Side-chain replacements in an antibody Fv against a cyanobacterial sulfur transferase domain-containing protein

The target is a sulfur transferase domain-containing protein from Cyanobacteriota: MKIVRKINNELAIAGQITLEQLPQIAQEGFKSVLNLRSPNEQGFLNSEPEKVEFLGLSYINIPVKSEVMNDETATSLLEQINKLSKPLLMHCDYAMRSAVIVLMYIVIWQGATLQQAFKQVEKFGLFRTVSD

The starting Fv, numbered sequentially along each chain, is: VH: EVQLVQSGAEVKKPGESLKISCKGSGYTFPLTFFGWVRQMPGKGLEWMGIIELDDSEARYSPSFQGQVTISADKSITTAYLQWSSLKASDTAMYYCARIDYDDDYKSSLLWGQGTLVTVSS VL: DIVMTQTPLSSPVTLGQPASISCRSSQSLDAPYQLRRFSWLQQRPGQPPRLLIYEVSKRASGVPDRFSGSGAGTDFTLKISRVEAEDVGVYYCMQFSGTSITFGGGTKVEIK

Predicted structure:
Amino acid sequence: MKIVRKINNELAIAGQITLEQLPQIAQEGFKSVLNLRSPNEQGFLNSEPEKVEFLGLSYINIPVKSEVMNDETATSLLEQINKLSKPLLMHCDYAMRSAVIVLMYIVIWQGATLQQAFKQVEKFGLFRTVSD
Amino acid sequence: EVQLVQSGAEVKKPGESLKISCKGSGYTFPLTFFGWVRQMPGKGLEWMGIIELDDSEARYSPSFQGQVTISADKSITTAYLQWSSLKASDTAMYYCARIDYDDDYKSSLLWGQGTLVTVSS
Amino acid sequence: DIVMTQTPLSSPVTLGQPASISCRSSQSLDAPYQLRRFSWLQQRPGQPPRLLIYEVSKRASGVPDRFSGSGAGTDFTLKISRVEAEDVGVYYCMQFSGTSITFGGGTKVEIK
């Protein structure tokens, strides 16, 4: 699936997933979907939890806002991510929040160096302009 | 005009097969579920199963797994509840429920009028 | 599977007096998307169920403001501030998702 970026065997990131794309995500063997968007964001898909669960996957929504990301918030989020069944698809609107969070996770919980983590995430070109 | 119309009342003998229907009309939604619910005489509501209109795999309550078949025909927005062999204990009122989700953060829940099934010798 | 436990089973109420119905869910509902799953139904005698309260606390179209819902986590409450004759019937809590549609055991409201 073109919009899903596989980081490693346990983790993938994406922008907003549509209802039509979810069946293939289930067929690819994902166990959980983590939505980082706030429910009040424009384009938040309210039907996503029910469709994800109908397909046999676990759904969780943990809103992430850049202005509140401190050490305590980040630690709590990474602990929650660690408890989720893998393979995990982590998504937001345009994948940028997901890229930052997965970078932190693979360094802190999976033991990658910062250089290795940046290389894996940067190959998808996600840190280009914000004008998208 | 969003409505659920169920097929009419049925009088059957034990061992006969039966398929009842629940047809929705009105708008098409991005995500629609149909649920089947049994209400035995004088008793409460018991969910039997749920199916997504666009996905033919049903999910069943443990009490009804293997007892009935739930299916859907998305071309006519219709869900079905089917028995291969009715028992007298299947005598009950059967309701369908429709749960719709759209893109603007709203869901809706609509109930059919019910189908009375009577199974007796 | 989710279990919904309603109390009381029967609520005889003097006309014009309040009634309160409780529902306890075996699954905690904390996030907004989980709260969307919880509803209250009214079934008048001889009629199909109808939606009364959705998303824990929102009244469905045509439902009088004497009906109110509240709750979070595992504990939810339906209140009728002044019971009227037309309020006689059975009330159910309901929870739905992509995996199940489940009901409480029902509470019969009667005029006494």

All structures and binding effects here are computed and have yet to be confirmed by experiment.

The predicted effect of heavy-chain D55E, in CDR-H2, is strongly favorable. Aspartate only rests against target F54, whereas glutamate keeps that contact and adds a salt bridge to target K51, probably because its extra methylene brings the charge within reach. Nearby, heavy-chain I50 comes to lie against F54, and heavy-chain E52 gives up its packing with K51 but retains its salt bridge. This variant becomes the incumbent.

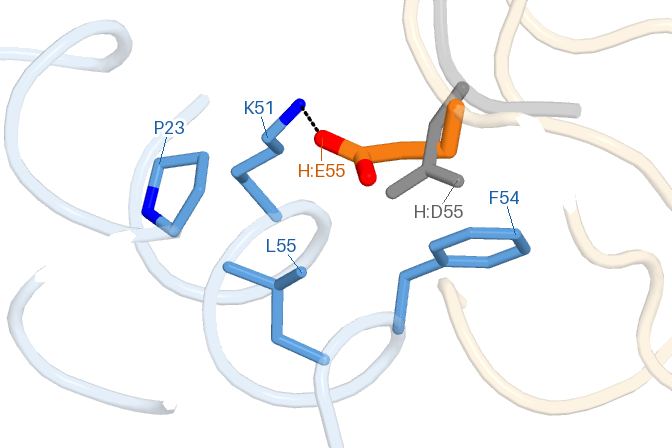
Heavy-chain D55E is shown with the old side chain gray, the new one orange, and target P23, K51, F54 and L55 blue. In every panel, a dashed line is a polar contact in that particular model; the text follows the consensus of the predictions, so the two can differ.

If the incumbent acquires heavy-chain I50R, the complex is expected to be far less stable. The CDR-H2 isoleucine offers a nonpolar surface to target F54, and with arginine no reliable binding geometry emerges. A long, charged side chain plausibly fits this hydrophobic contact poorly.

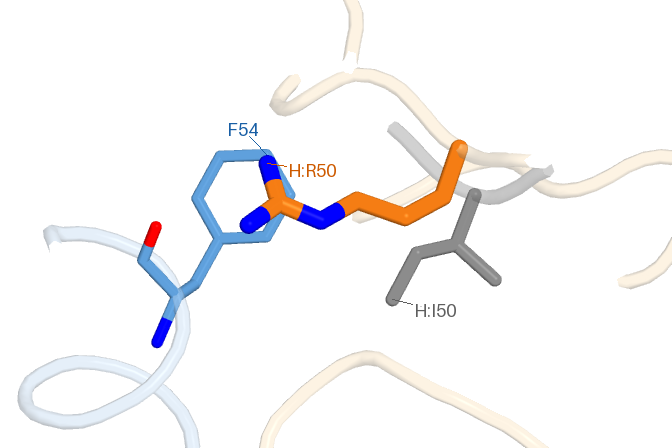
Heavy-chain I50R is overlaid on the incumbent's pose beside target F54.

With heavy-chain Y101L, in CDR-H3, binding is expected to fall far below that of the incumbent. Tyrosine lies against target S47 and E50, while the leucine variant cannot be placed with confidence. Hydrophobic character alone apparently does not substitute for the tyrosine.

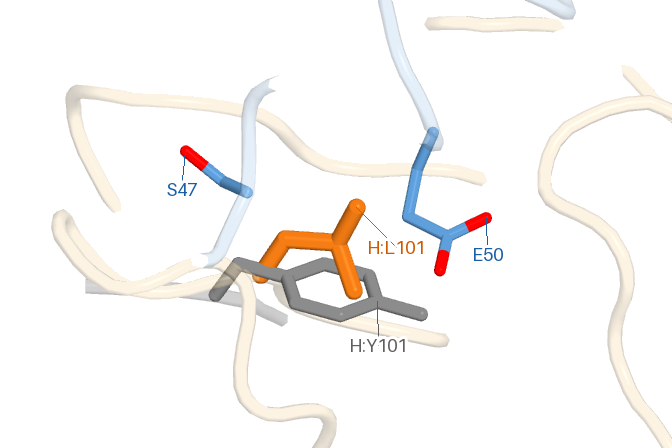
Heavy-chain Y101L is superimposed on the incumbent's pose near target S47 and E50.

As a result of light-chain S97G, in CDR-L3, predicted affinity is lost. Serine only grazes target E50 and E53; glycine retains the faint E50 contact, and light-chain R36 gains packing against target N46. These small shifts do not explain the loss, although glycine may loosen the loop.

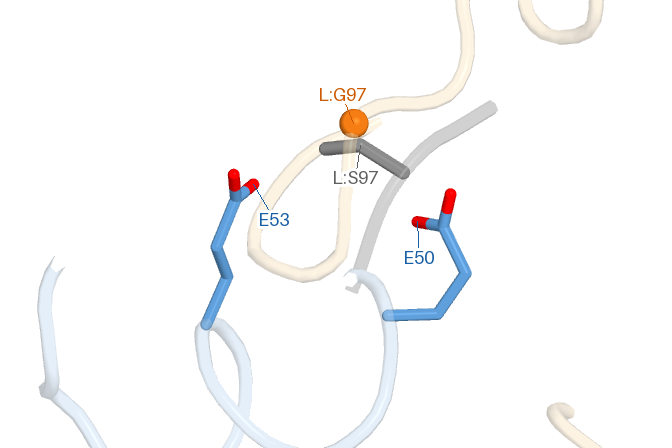
Light-chain S97G appears with target E50 and E53.

For heavy-chain I50W, the computed effect on binding is strongly unfavorable. The isoleucine contact with target F54 gives way to an uncertain arrangement of the complex. Since tryptophan and arginine differ in chemistry but are both large, limited room at this position is a reasonable inference.

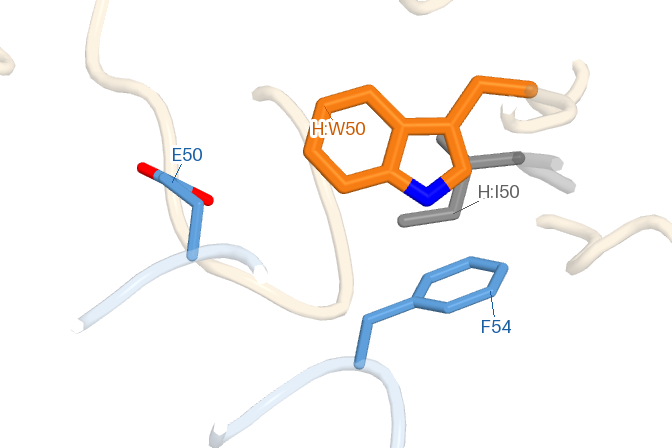
Heavy-chain I50W is drawn with target E50 and F54.

Assuming the binder takes on heavy-chain E55I, the modelled complex is much less stable. Glutamate pairs with target K51 and touches target F54, but isoleucine cannot form a salt bridge, and its variant has no dependable pose. Taken with the aspartate result, this suggests that both charge and reach matter.

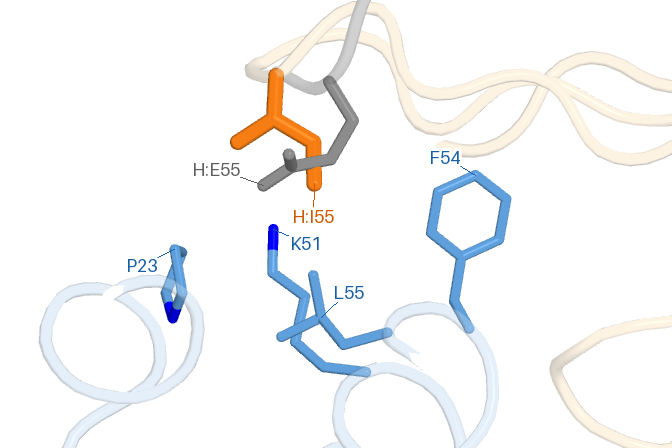
Heavy-chain E55I is laid onto the incumbent's pose among target P23, K51, F54 and L55.

Once heavy-chain Y101G is introduced, binding is expected to decrease sharply. The ring's packing against target S47 and E50 shrinks to a marginal contact with S47. Light-chain F96 now meets E50, and the backbone hydrogen bond of light-chain G98 moves from target E50 to E53. These adjustments apparently cannot make up for the missing side chain.

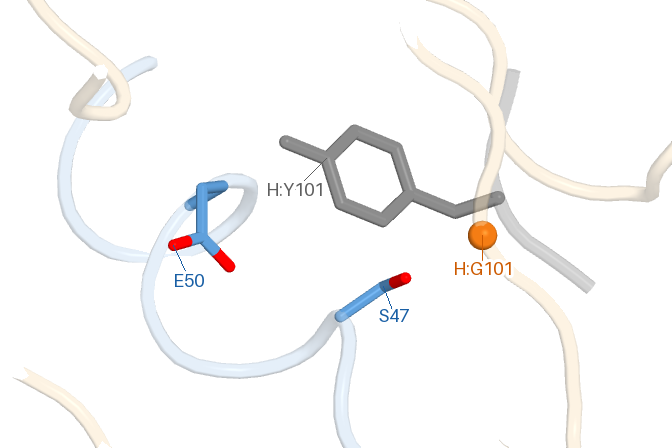
Heavy-chain Y101G is shown next to target S47 and E50.

Heavy-chain Y101N brings a large loss of predicted affinity. Where tyrosine covers target S47 and E50, asparagine yields no trustworthy placement. A small polar group seems no better a substitute than leucine, which points to the broad ring as the useful feature.

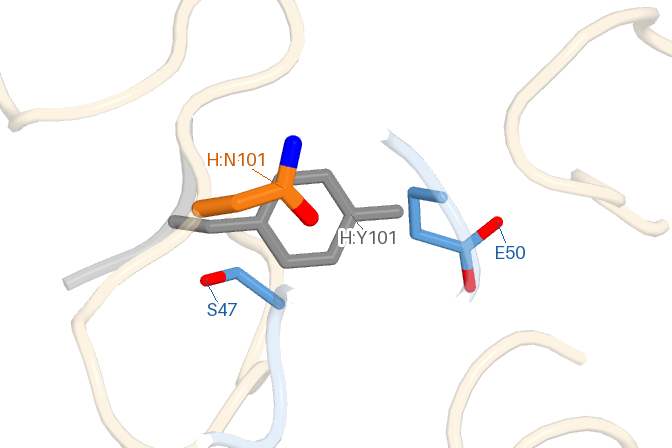
Heavy-chain Y101N is overlaid on the incumbent's pose with target S47 and E50.

The modelled effect of heavy-chain L31W, in CDR-H1, is strongly unfavorable. Leucine sits against S47 and K51 on a target helix, and the tryptophan variant finds no well-defined binding mode. The indole may be too bulky to lie along this surface.

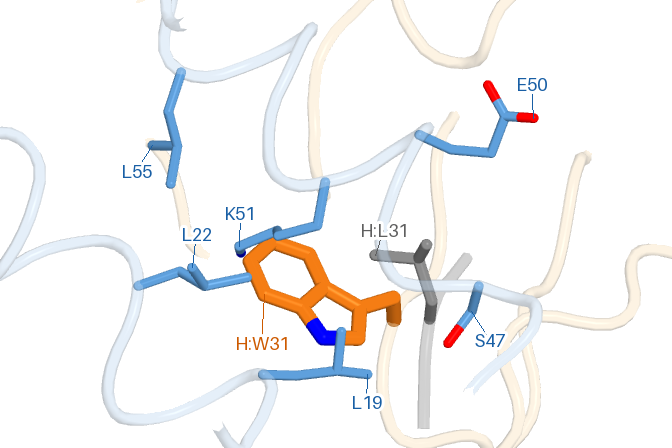
Heavy-chain L31W is set on the incumbent's pose amid target L19, S47, E50 and K51.

If the binder acquires light-chain R37H, in CDR-L1, the complex is predicted to be far less stable. Arginine forms salt bridges with both target E50 and E53, whereas the histidine variant cannot be positioned reliably. Shorter and mostly uncharged at neutral pH, histidine is unlikely to satisfy the two carboxylates.

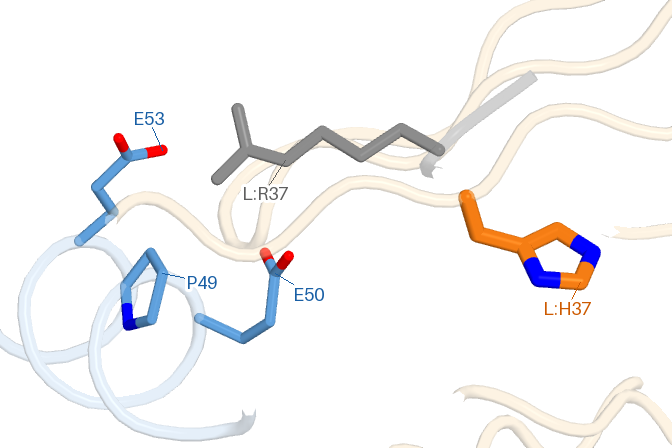
Light-chain R37H is superimposed on the incumbent's pose near target P49, E50 and E53.

With light-chain T99K, in CDR-L3, binding is expected to increase relative to the incumbent. Threonine packs against target E53, while lysine only brushes target E53 and F54; elsewhere, light-chain R36 gains packing with target N46. The contacts do not clearly explain the gain, though a positive charge near the acidic E53 may help without forming a salt bridge. This variant, which also carries heavy-chain D55E, becomes the incumbent.

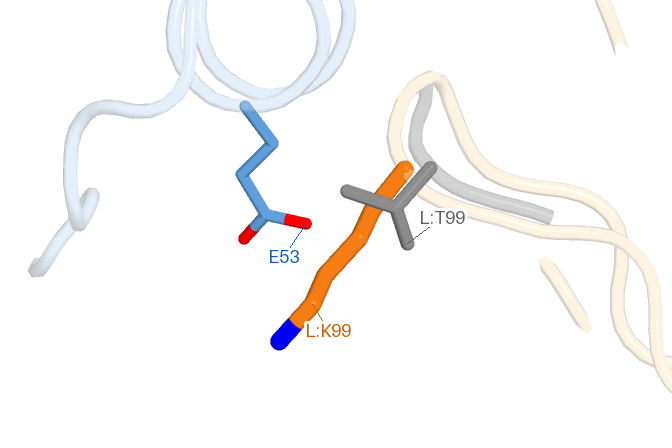
Light-chain T99K appears beside target E53.

As a result of heavy-chain L31S, computed affinity declines. Serine forms a hydrogen bond to target S47 but gives up leucine's packing against target S47 and K51. The nonpolar contact appears to be worth more than the new polar one.

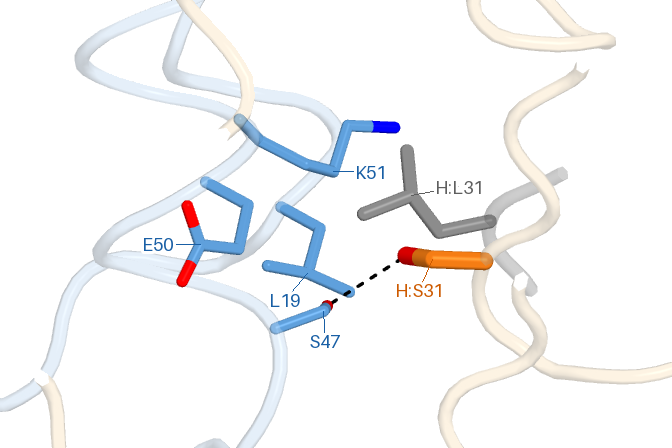
Heavy-chain L31S is drawn with target L19, S47, E50 and K51.

For heavy-chain E52V, in CDR-H2, the predicted effect on binding is unfavorable. Valine preserves the contact with target F54 but removes a salt bridge to target K51. Heavy-chain E55 gains packing with K51 and light-chain K99 with target E53, while light-chain R36 loses its packing with target N46. The missing charge pair is the likeliest cause.

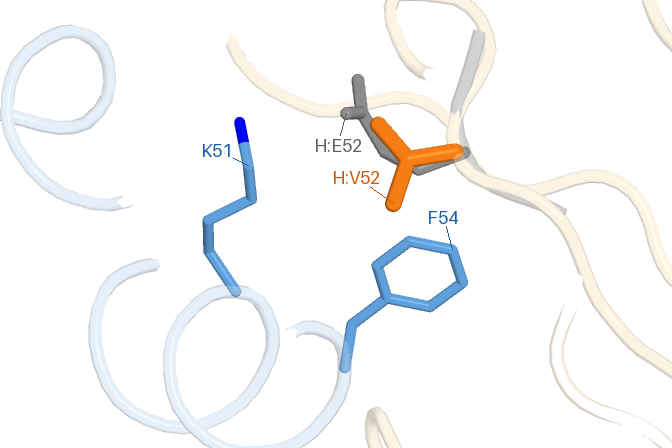
Heavy-chain E52V is shown with target K51 and F54.

Assuming the incumbent takes on heavy-chain I51Y, also in CDR-H2, the complex is expected to be much less stable. Isoleucine scarcely reaches target F54, and the tyrosine variant has no credible pose. So slight a contact cannot account for the result; the larger ring may instead disturb the antibody's own packing beneath the loop.

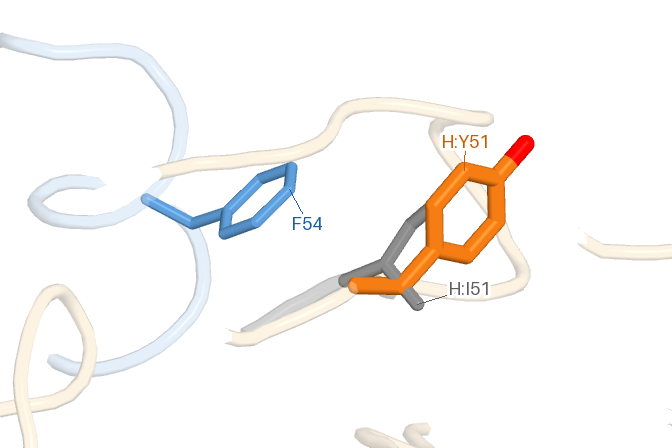
Heavy-chain I51Y is laid onto the incumbent's pose near target F54.

Once heavy-chain Y101W is introduced, binding is expected to stay about level with the incumbent. Tryptophan keeps the packing against target E50 but not target S47, and heavy-chain L31 picks up a contact with E50. Another aromatic ring thus seems able to do what leucine, glycine and asparagine cannot. The incumbent retains tyrosine.

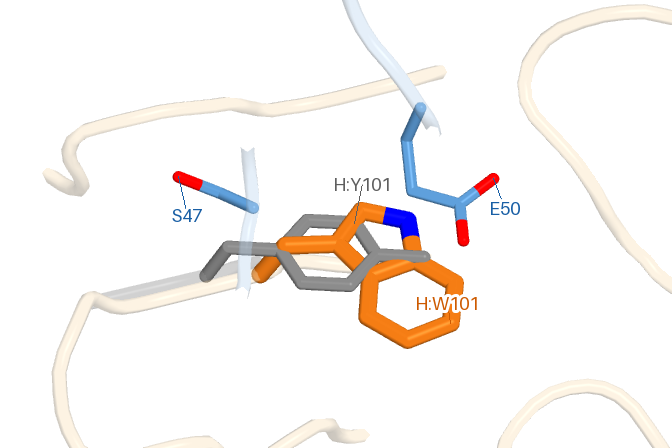
Heavy-chain Y101W appears alongside target S47 and E50.

As a result of heavy-chain L31F, much predicted affinity is lost. Phenylalanine keeps leucine's contacts with target S47 and K51 and adds target E50, yet light-chain R36 loses both its hydrogen bond and its packing with target N46. The ring may shift how the Fv sits on the helix. With tryptophan and serine also predicted to bind less well, a medium-sized aliphatic residue seems the best fit.

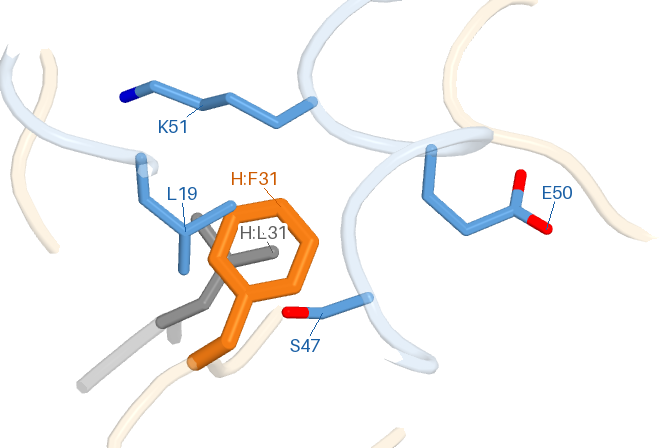
Heavy-chain L31F is drawn among target L19, S47, E50 and K51.

The best design overall is heavy-chain D55E/light-chain T99K, which is predicted to bind far better than the starting Fv, with an interface modelled at moderate confidence. Its sequence is: VH: EVQLVQSGAEVKKPGESLKISCKGSGYTFPLTFFGWVRQMPGKGLEWMGIIELDESEARYSPSFQGQVTISADKSITTAYLQWSSLKASDTAMYYCARIDYDDDYKSSLLWGQGTLVTVSS VL: DIVMTQTPLSSPVTLGQPASISCRSSQSLDAPYQLRRFSWLQQRPGQPPRLLIYEVSKRASGVPDRFSGSGAGTDFTLKISRVEAEDVGVYYCMQFSGKSITFGGGTKVEIK

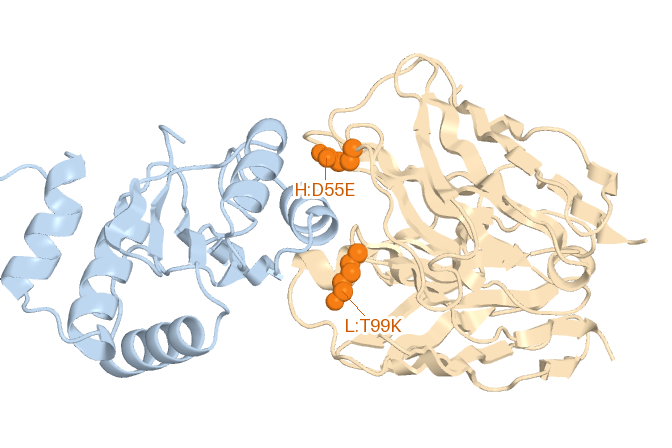
The whole final complex shows the target in pale blue and the binder in pale orange, with the side chains from heavy-chain D55E/light-chain T99K as orange spheres.

The predictions favor a binder that matches the charges along the target helix from S47 to L55 and surrounds its F54. Target K51 is best served by glutamates at heavy-chain 52 and 55, and target E50 and E53 by arginine at light-chain 37, with lysine preferred over threonine nearby at light-chain 99. Heavy-chain F33, I50 and R59 join the two glutamates around F54. Heavy-chain 101 calls for an aromatic ring, either tyrosine or tryptophan, and heavy-chain 31 for a side chain like leucine. Light-chain Y33 against target P49, Y59 and N61, light-chain R36 at target N46, and the light-chain G98 backbone at target E50 complete the interface, although these, like heavy-chain F33 and R59, are not varied here.

The predictions disfavor added bulk at heavy-chain 31, 50 and 51, loss of the ring at heavy-chain 101, and removal of the salt-bridging charges. Trimming heavy-chain 31 to serine or light-chain 97 to glycine carries a smaller but clear predicted cost.